# Substitutions in a minibinder against lymphocyte antigen 86

A phenylalanine sits in a loop near the C-terminus of lymphocyte antigen 86, the target here, with a proline and two asparagines just before it. The neighbouring strands are rich in tyrosine, leucine and isoleucine.

Target sequence: MQTLTMTRFLTALLVWTLMAPGSGGRGRGTAWPTHTACRNEGLEVLYQSCDPLQDFGFSVDQCSKQLKPNLRIRLGIILREDIRELYLDISLISKGTSVLHYSYPICEADLPKFSFCGKKKGEQVYYAGPVNNPGFEIFKGEYQILLELYNEKRATVACANATVICS

The binder is a helical miniprotein of 76 residues.

Starting sequence: GSVNLNDPAGIIGVIITIVAVVMAFPKVKFNMEDFSPEDFPTAAKARKKFKEKFKEAGLEDHPYYEAIMDWLDEQA

Predicted structure:
């Protein structure tokens, strides 16, 4: 079912790309709208799903360039894949080049760590809760961050291009 | 100290700290291989690693160093 739907969608995109000579890179930045996760004086956080098959919800409560130790976030997504294991890749991008790449195991098979670990395809993950941190003031600048979640089969669970603008 | 790095708040907090440090000090070439996940299983190990890196960079007087040390002491 889902495979057939994806195949038809990907086929249509491929044909369009081949027929439009100036559109060689069209599959990357055109799938989903850019969302504002938060906007307060001096700080703006934007994101766009880089998963061609789905968008997702993300917001930051009471965001500030003075990052609060008890910062709260909201995240909502419907799983396209089981997440017996779940891995996060973070890339910090500067002028088109990754200057940081960091991988972290969020769900591991040997211990329950989060209530969403082990959820199945078709289920919803919703998180509304704290992010415990030291409380930094974010330096002025524009930051681009690529975040990718993938499961034990290397299948994409979520993908985000995020832009943090601090003035 | 016992920062539980398998807890959502602890894991995200360490990741945010690493990202913030890299973003704040673009002229300091932190060796990112030194920030492996096993270096941060507890507040004590995280404290030791950040202390080493800030000393090597000459940044022990920076407000981020004190914020990180205070935060990790609170997790203990």
């Amino acid at each position: 079912m889902q495979t057939l739907t994806m195949t038809r969608f990907l086929t249509a995109l491929l044909v369009w790309t081949l027929m439009a000579p100036g559109s060689g890179g069209r599959g990357r930045g055109t799938a989903w709208p850019t969302h504002t996760a938060c906007r307060n004086e001096g700080l703006e956080v934007l994101y766009q799903s880089c998963d061609p098959l789905q968008d997702f919800g993300f917001s930051v409560d009471q965001c500030s360039k003075q990052l609060k130790p008890n910062l709260r976030i909201r995240l909502g997504i419907i799983l396209r894949e089981d997440i017996r294991e779940l891995y996060l890749d973070i890339s910090l991008i500067s002028k088109g080049t990754s200057v940081l790449h960091y991988s972290y195991p969020i769900c591991e098979a040997d211990l329950p760590k989060f209530s969403f670990c082990g959820k199945k395809k078709g289920e919803q993950v919703y998180y509304a809760g704290p992010v415990n941190n030291p409380g930094f003031e974010i330096f002025k600048g524009e930051y681009q961050i690529l975040l990718e979640l993938y499961n034990e089969k290397r299948a994409t669970v979520a993908c985000a291009n995020a832009t943090v603008i601090c003035s | 100290g016992s920062v539980n790095l398998n807890d959502p708040a602890g894991i995200i907090g360490v990741i945010i700290t690493i990202v913030a440090v890299v973003m704040a000090f673009p002229k300091v070439k932190f060796n990112m291989e030194d920030f492996s996940p096993e270096d941060f299983p507890t507040a004590a190990k995280a404290r030791k690693k950040f202390k080493e890196k800030f000393k090597e960079a000459g940044l022990e007087d920076h407000p981020y160093y004190e914020a990180i040390m205070d935060w990790l002491d609170e997790q203990a």

All structures and binding effects described here are computed, not measured. Each candidate is compared with the reference, the best design so far. The first reference is the starting design, which cannot be placed on the target with confidence.

1. The first candidate has glutamine in place of Ala9 and tryptophan in place of Ala24, both in binder helix 1, and methionine in place of Trp71 in helix 4. The old residues have no reliable contacts. In short, the prediction is worse binding. The candidate's placement is also uncertain, so contacts cannot explain the result.

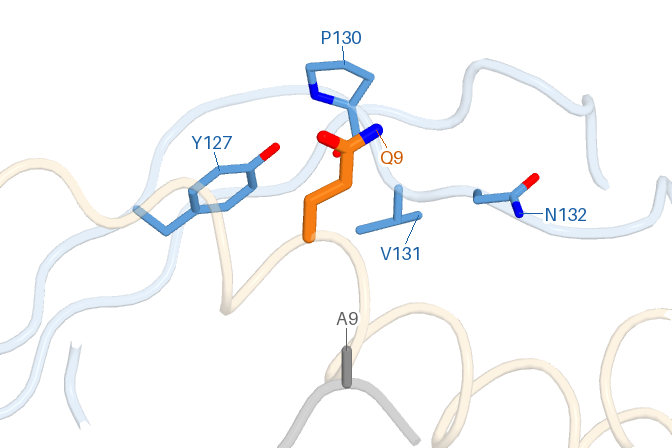
Glutamine (orange) in place of Ala9 (gray), with target Tyr127, Pro130, Val131 and Asn132 (blue), the old binder laid onto the new pose. Each close-up shows one of several predicted models, with close polar atoms joined by dashes; the description keeps to bonds found in a majority of the models.

2. Phenylalanine takes the place of Gly13 in helix 1, whose partners are likewise unknown. In the modelled complex, this substitution reduces affinity. A large ring may not fit where there was no side chain, but no dependable pose confirms this.

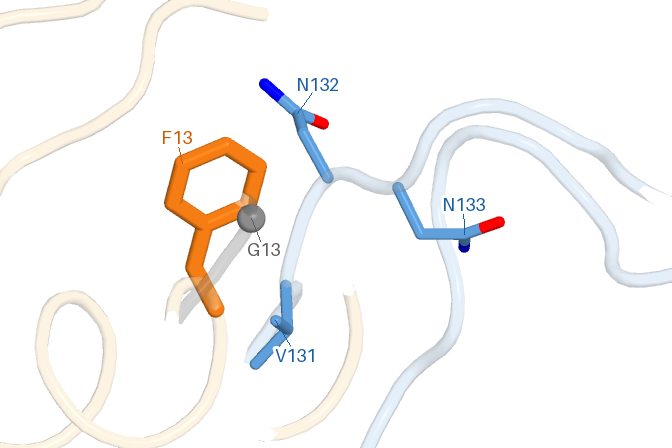
Phenylalanine in place of Gly13, with target Val131, Asn132 and Asn133.

3. Valine in place of Ile11 shortens a helix 1 side chain that has no assignable contacts. The computed verdict is beneficial, and this candidate becomes the reference. The binder now has a defined pose, with Val11 against target Tyr104 and Phe114. A branched hydrocarbon suits these aromatic rings, although the contacts do not show why removing one carbon helps.

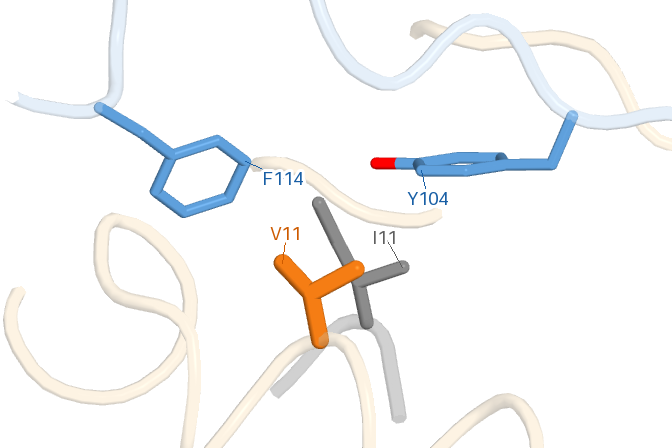
Valine in place of Ile11, with target Tyr104 and Phe114.

4. This candidate has proline in place of Asp7, a loop residue that grazes target Phe114, and leucine in place of Val22, which rests on target Leu92 and Leu100 from helix 1. The short version is that binding is expected to weaken. The pose becomes uncertain. Proline may constrain the loop, or leucine may crowd its neighbours, but the effects cannot be separated.

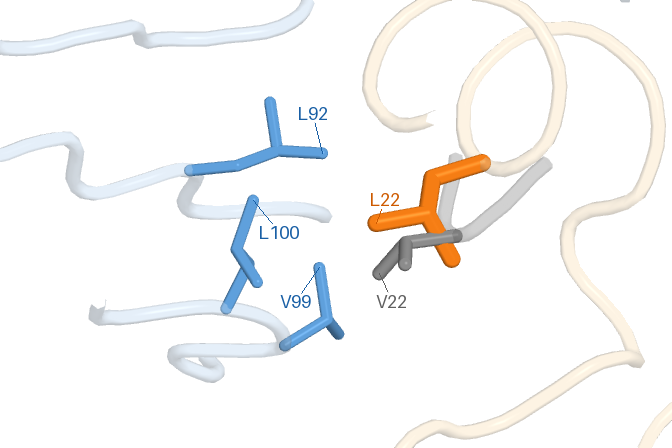
Leucine in place of Val22, with target Leu92, Val99 and Leu100.

5. Methionine alone takes the place of Asp7, at the edge of target Phe114. For the complex, this is predicted to be a strongly affinity-reducing change. No reliable pose remains. Aspartate makes little contact with the target, so its value may be structural: it lies just before helix 1, where its carboxylate could cap the exposed backbone amides. Methionine cannot do this.

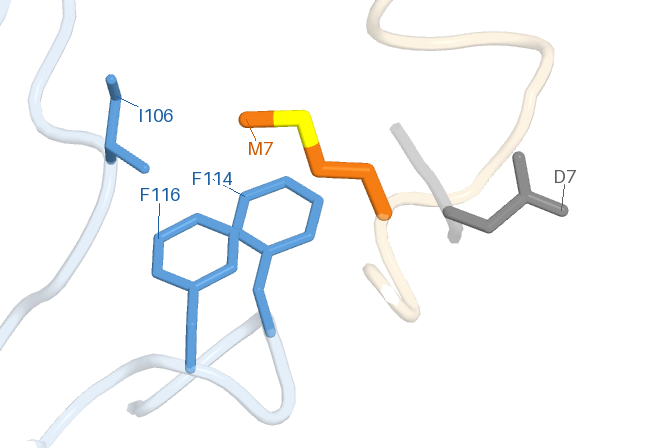
Methionine in place of Asp7, with target Ile106, Phe114 and Phe116.

6. Methionine replaces Ala24, which lies against target Phe139, while in helix 4 alanine replaces Tyr64 and glycine replaces Ala67. Tyr64 meets target Phe136 and hydrogen-bonds to the backbone of target Glu137, and Ala67 brushes target Pro134. The predicted effect is detrimental. The binder loses its clear placement. Removing the tyrosine is a plausible cause, though glycine may also loosen the helix and methionine adds bulk.

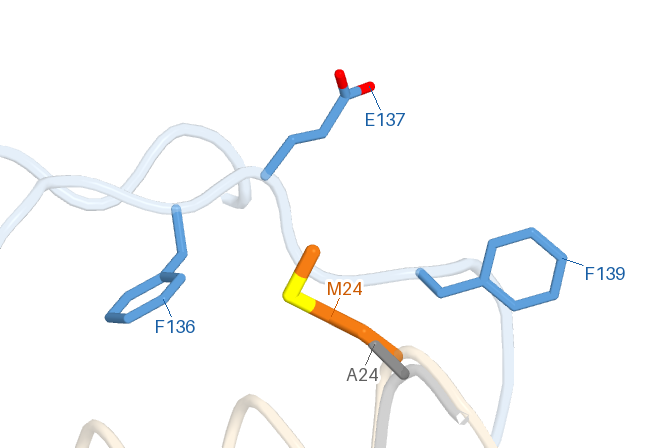
Methionine in place of Ala24, with target Phe136, Glu137 and Phe139.

7. Isoleucine stands in place of Asp7, beside target Phe114, and valine in place of Phe40, a helix 2 residue lying against target Tyr102 and Tyr104. In brief, poorer binding is predicted. No new contacts can be trusted. Loss of the proposed helix cap and the shorter reach of valine could each contribute.

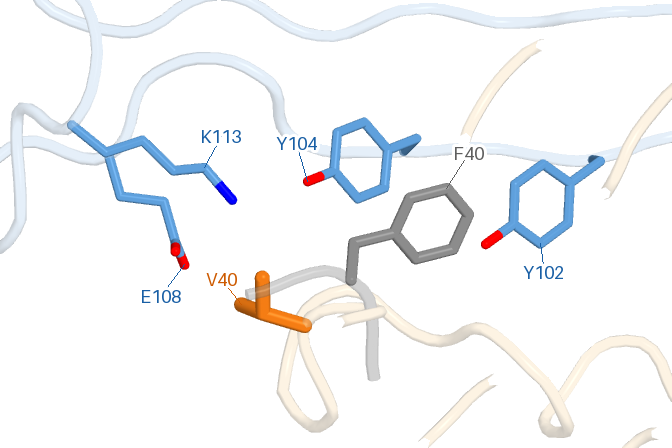
Valine in place of Phe40, laid onto the earlier pose, with target Tyr102, Tyr104, Glu108 and Lys113.

8. Histidine takes the place of Trp71, and asparagine that of Gln75. The tryptophan covers target Asn132, Asn133 and Pro134 and hydrogen-bonds to the first of these, whereas Gln75, in the binder's tail, has no lasting partner. In the computed complex, the pair lowers affinity. The pose is unresolved. Histidine may be too small to cover this target loop, although that substitution is not tested alone.

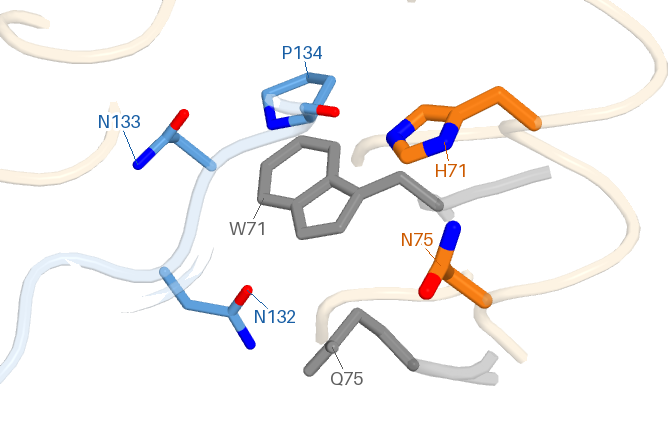
Histidine in place of Trp71 and asparagine in place of Gln75, laid onto the earlier pose, with target Asn132, Asn133 and Pro134.

9. Leucines replace Val19 and Ala20 in helix 1, which contact target Ile90 and Phe136 respectively. The modelled verdict is unfavourable. The candidate has no dependable placement. Both substitutions keep the surface hydrophobic while enlarging it, which suggests limited room at one or both positions.

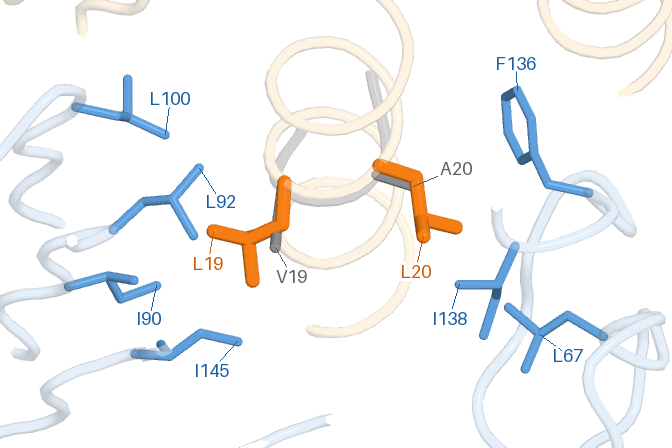
Leucines in place of Val19 and Ala20, with target residues including Ile90, Leu92, Phe136 and Ile138.

10. Phenylalanine takes the place of Asp7, which only skims target Phe114. Put briefly, much worse binding is expected. No pairing of the two rings can be established, because the pose is uncertain. As with methionine, the result fits the idea that aspartate does more for the start of the helix than a hydrophobic side chain does for the interface.

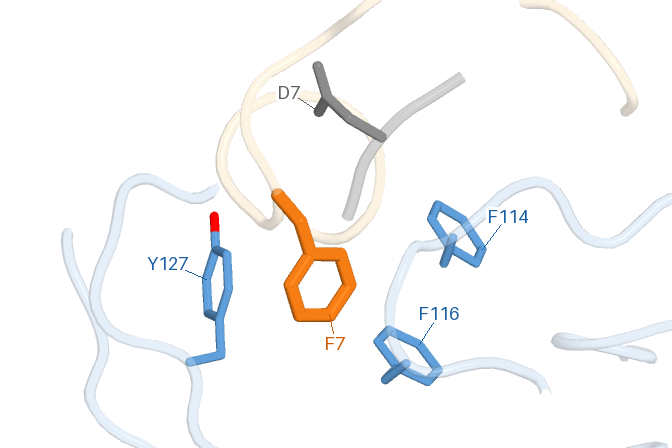
Phenylalanine in place of Asp7, laid onto the earlier pose, with target Phe114, Phe116 and Tyr127.

11. Arginine alone replaces Tyr64, the partner of target Phe136 and of the target backbone at Glu137. In the modelled complex, affinity falls sharply. A clear pose is lost. Arginine can donate hydrogen bonds and might seem suited to a nearby glutamate, but it probably cannot reproduce a rigid ring that both packs and positions a hydroxyl group.

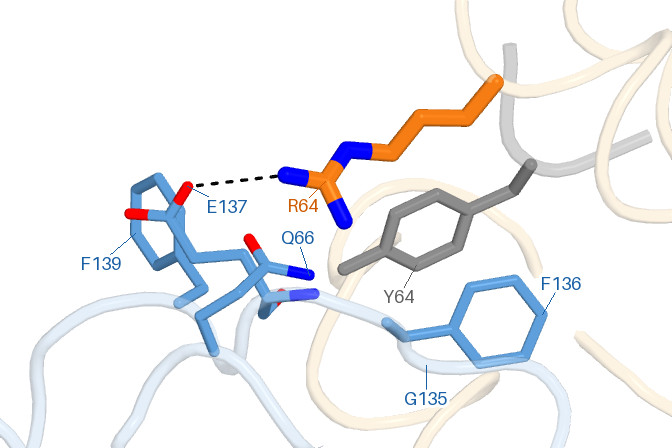
Arginine in place of Tyr64, with target residues including Phe136, Glu137 and Phe139.

12. This candidate has arginine in place of Asn6, a loop residue lightly touching target Lys113 and Phe114, and leucine in place of Ile12, which meets target Val131 from helix 1. The computed verdict is beneficial, and both substitutions enter the reference. Leu12 reaches target Tyr127 as well as Val131, while Arg6 has no persistent contact and binder Val11 loses target Phe114. Leucine's different branching may fit the strand better, but its contribution is not isolated.

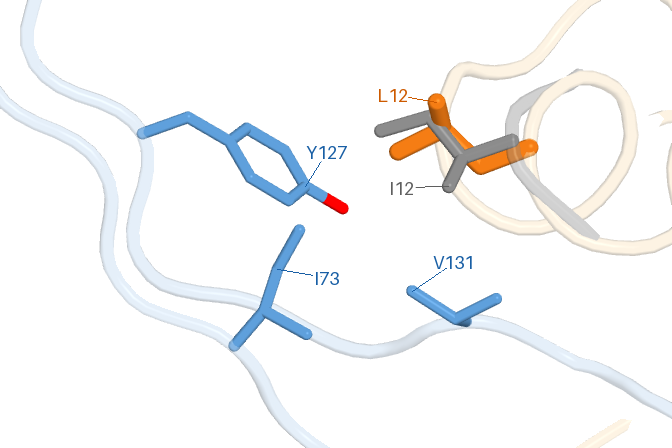
Leucine in place of Ile12, with target Ile73, Tyr127 and Val131.

13. Glutamine replaces the unengaged Arg6, and isoleucine returns in place of Val11, which now rests on target Tyr104. In short, better binding is predicted, and both are carried forward. Gln6 stays free, Ile11 meets target Tyr104 and Lys113, and binder Ile15 gains contact with target Leu88. Since valine was preferred earlier, either the best size at position 11 depends on its neighbours, or the gain comes from removing a positive charge near target Lys113.

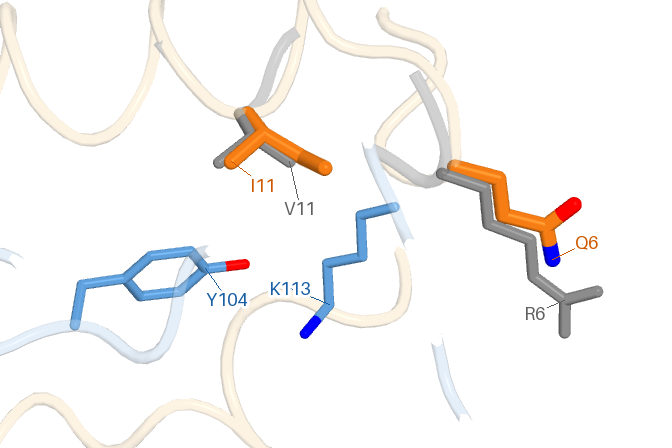
Isoleucine in place of Val11 and glutamine in place of Arg6, with target Tyr104 and Lys113.

14. Phenylalanine replaces Ala9, glutamate replaces Gly13, and arginine replaces Ile68 in helix 4. Ala9 sits on target Pro130 and shares a backbone hydrogen bond with target Asn132, Gly13 grazes target Val131 and Asn132, and Ile68 meets target Pro134. For the complex, a large loss of affinity is predicted. The placement becomes unreliable. Added bulk and charge may keep the two backbones apart, though no single substitution can be blamed.

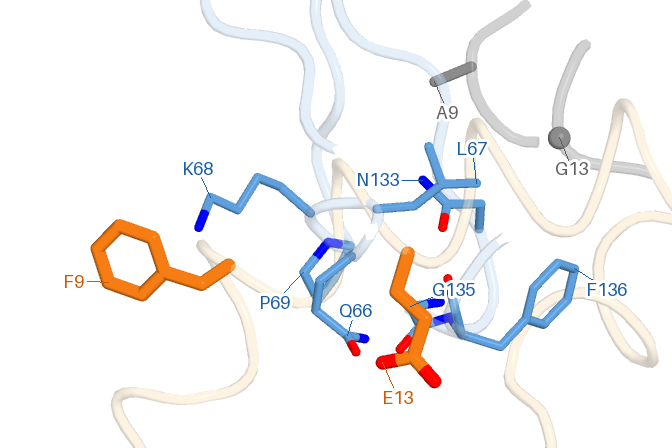
Phenylalanine in place of Ala9 and glutamate in place of Gly13, laid onto the earlier pose, with target residues including Leu67, Asn133 and Phe136.

15. Asparagine takes the place of Val3, which brushes target Asn132 from the binder's opening loop. The predicted effect is inconsequential, and the reference stands. Asn3 has no regular partner. Binder Trp71 gains a hydrogen bond to the backbone of target Asn133, and binder Gln75 one to target Asn132, while binder Ile15 loses target Leu88. These changes may roughly cancel.

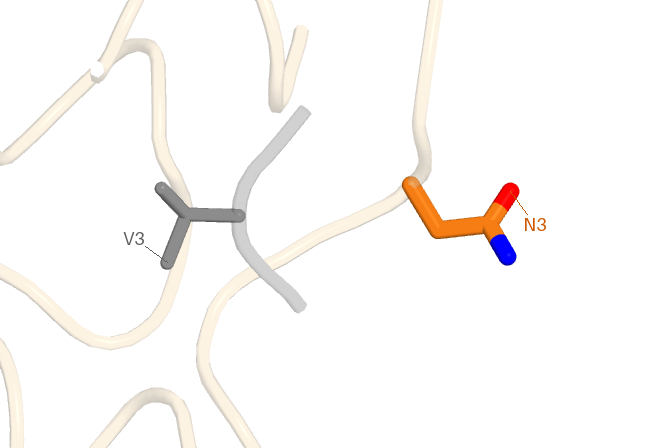
Asparagine in place of Val3, the old binder laid onto the new pose, with no target residue near enough to draw.

16. Histidine replaces Glu33, isoleucine replaces Phe40, and valine replaces Trp71. Glu33, in a loop, lies against target His101 and hydrogen-bonds to its backbone, Phe40 meets target Tyr104, and Trp71 spans target Asn132 to Pro134. The short version is a prediction of far weaker binding. The pose shifts: His33 is unengaged, Ile40 meets target Pro105, and Val71 touches target Asn133 and Pro134 without the bond to Asn132. Binder Leu5 and Gln6 gain contacts around target Phe114, but binder Ile11, Ala24 and Pro37 lose target Lys113, Phe139 and Pro105 respectively. Gains in one loop apparently cannot repay losses across the interface.

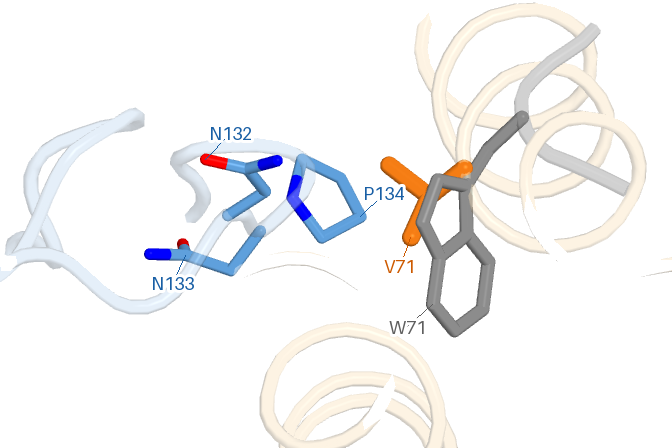
Valine in place of Trp71, with target Asn132, Asn133 and Pro134, the old binder laid onto the new pose.

17. Serine replaces Met32, a loop residue skimming target Leu100 and Tyr102. In helix 2, leucine replaces Phe40, which rests on target Tyr104, and arginine replaces Pro41, which has no stable partner. The modelled verdict is favourable, and all three join the reference. Ser32 hydrogen-bonds to the backbone of target Ser103, Leu40 keeps target Tyr104, and Arg41 grazes target Leu111. Binder Pro26 gains target Val99, while binder Tyr64 loses target Phe139. A small hydroxyl suits an exposed strand backbone, and removing proline may steady the helix, but the credit cannot be divided.

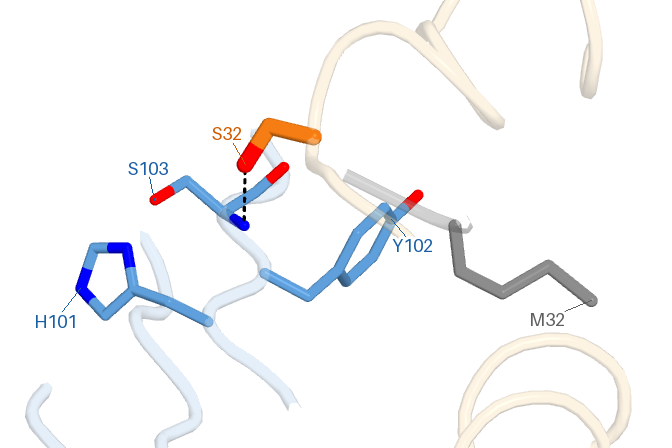
Serine in place of Met32, with target His101, Tyr102 and Ser103, the old binder laid onto the new pose.

18. Serine takes the place of Asn31, a loop residue in light contact with target His101 and Tyr102. In the computed complex, the substitution is about affinity-neutral, and it is not kept. Ser31 touches the same pair just as lightly, suggesting that either small polar residue serves.

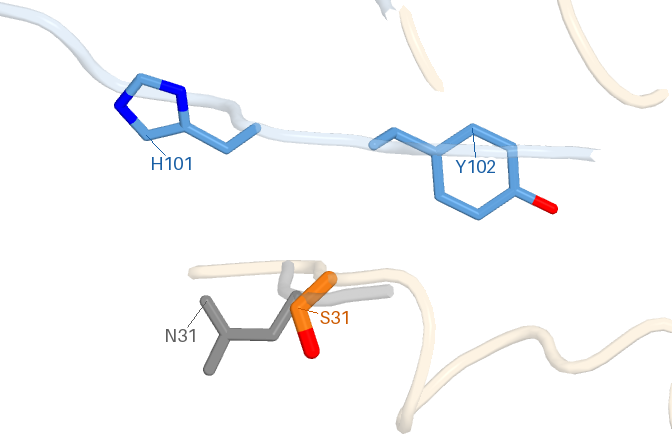
Serine in place of Asn31, with target His101 and Tyr102.

The best design is candidate 17, which is predicted to bind far better than the start and has a confidently modelled interface. It differs from the start by Gln6, Leu12, Ser32, Leu40 and Arg41, position 11 having returned to isoleucine.

Final sequence: GSVNLQDPAGILGVIITIVAVVMAFPKVKFNSEDFSPEDLRTAAKARKKFKEKFKEAGLEDHPYYEAIMDWLDEQA

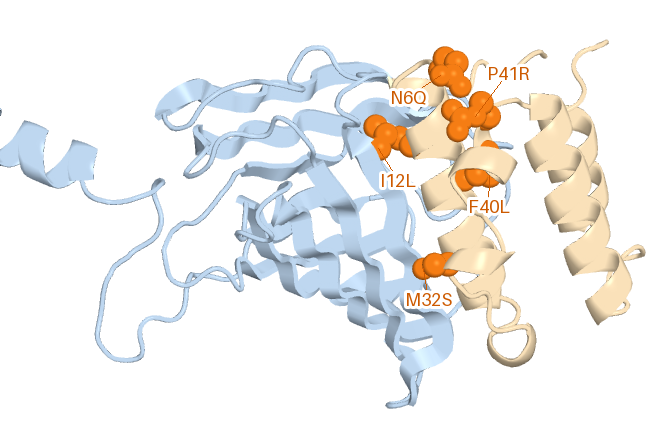
The final complex, with the target pale blue, the binder pale orange, and side chains that differ from the start as orange spheres.

Against this target, the predictions favor a largely hydrophobic helix 1 laid along the strands. Binder Pro8, Ile11, Leu12, Ile15 and Ile16 cover target Tyr104, Phe114, Tyr127 and Val131. Further along, binder Ile18, Val19, Val22 and Met23 meet the patch around target Ile90, Leu92 and Leu100. Small residues appear preferable at binder positions 9, 13, 20 and 24, although only position 13 is tested alone.

On one flank, the predictions favor aromatic side chains that also hydrogen-bond, with binder Tyr64 and Trp71 holding the target loop from Asn132 to Glu137. The evidence is most direct for the tyrosine. On the other flank, they favor binder Ser32 bonding to the strand backbone, with binder Phe35, Pro37 and Leu40 over target Tyr102, Tyr104 and Pro105. They argue against hydrophobic replacements for binder Asp7, extra bulk where helix 1 already fits closely, and giving up the large rings of helix 4.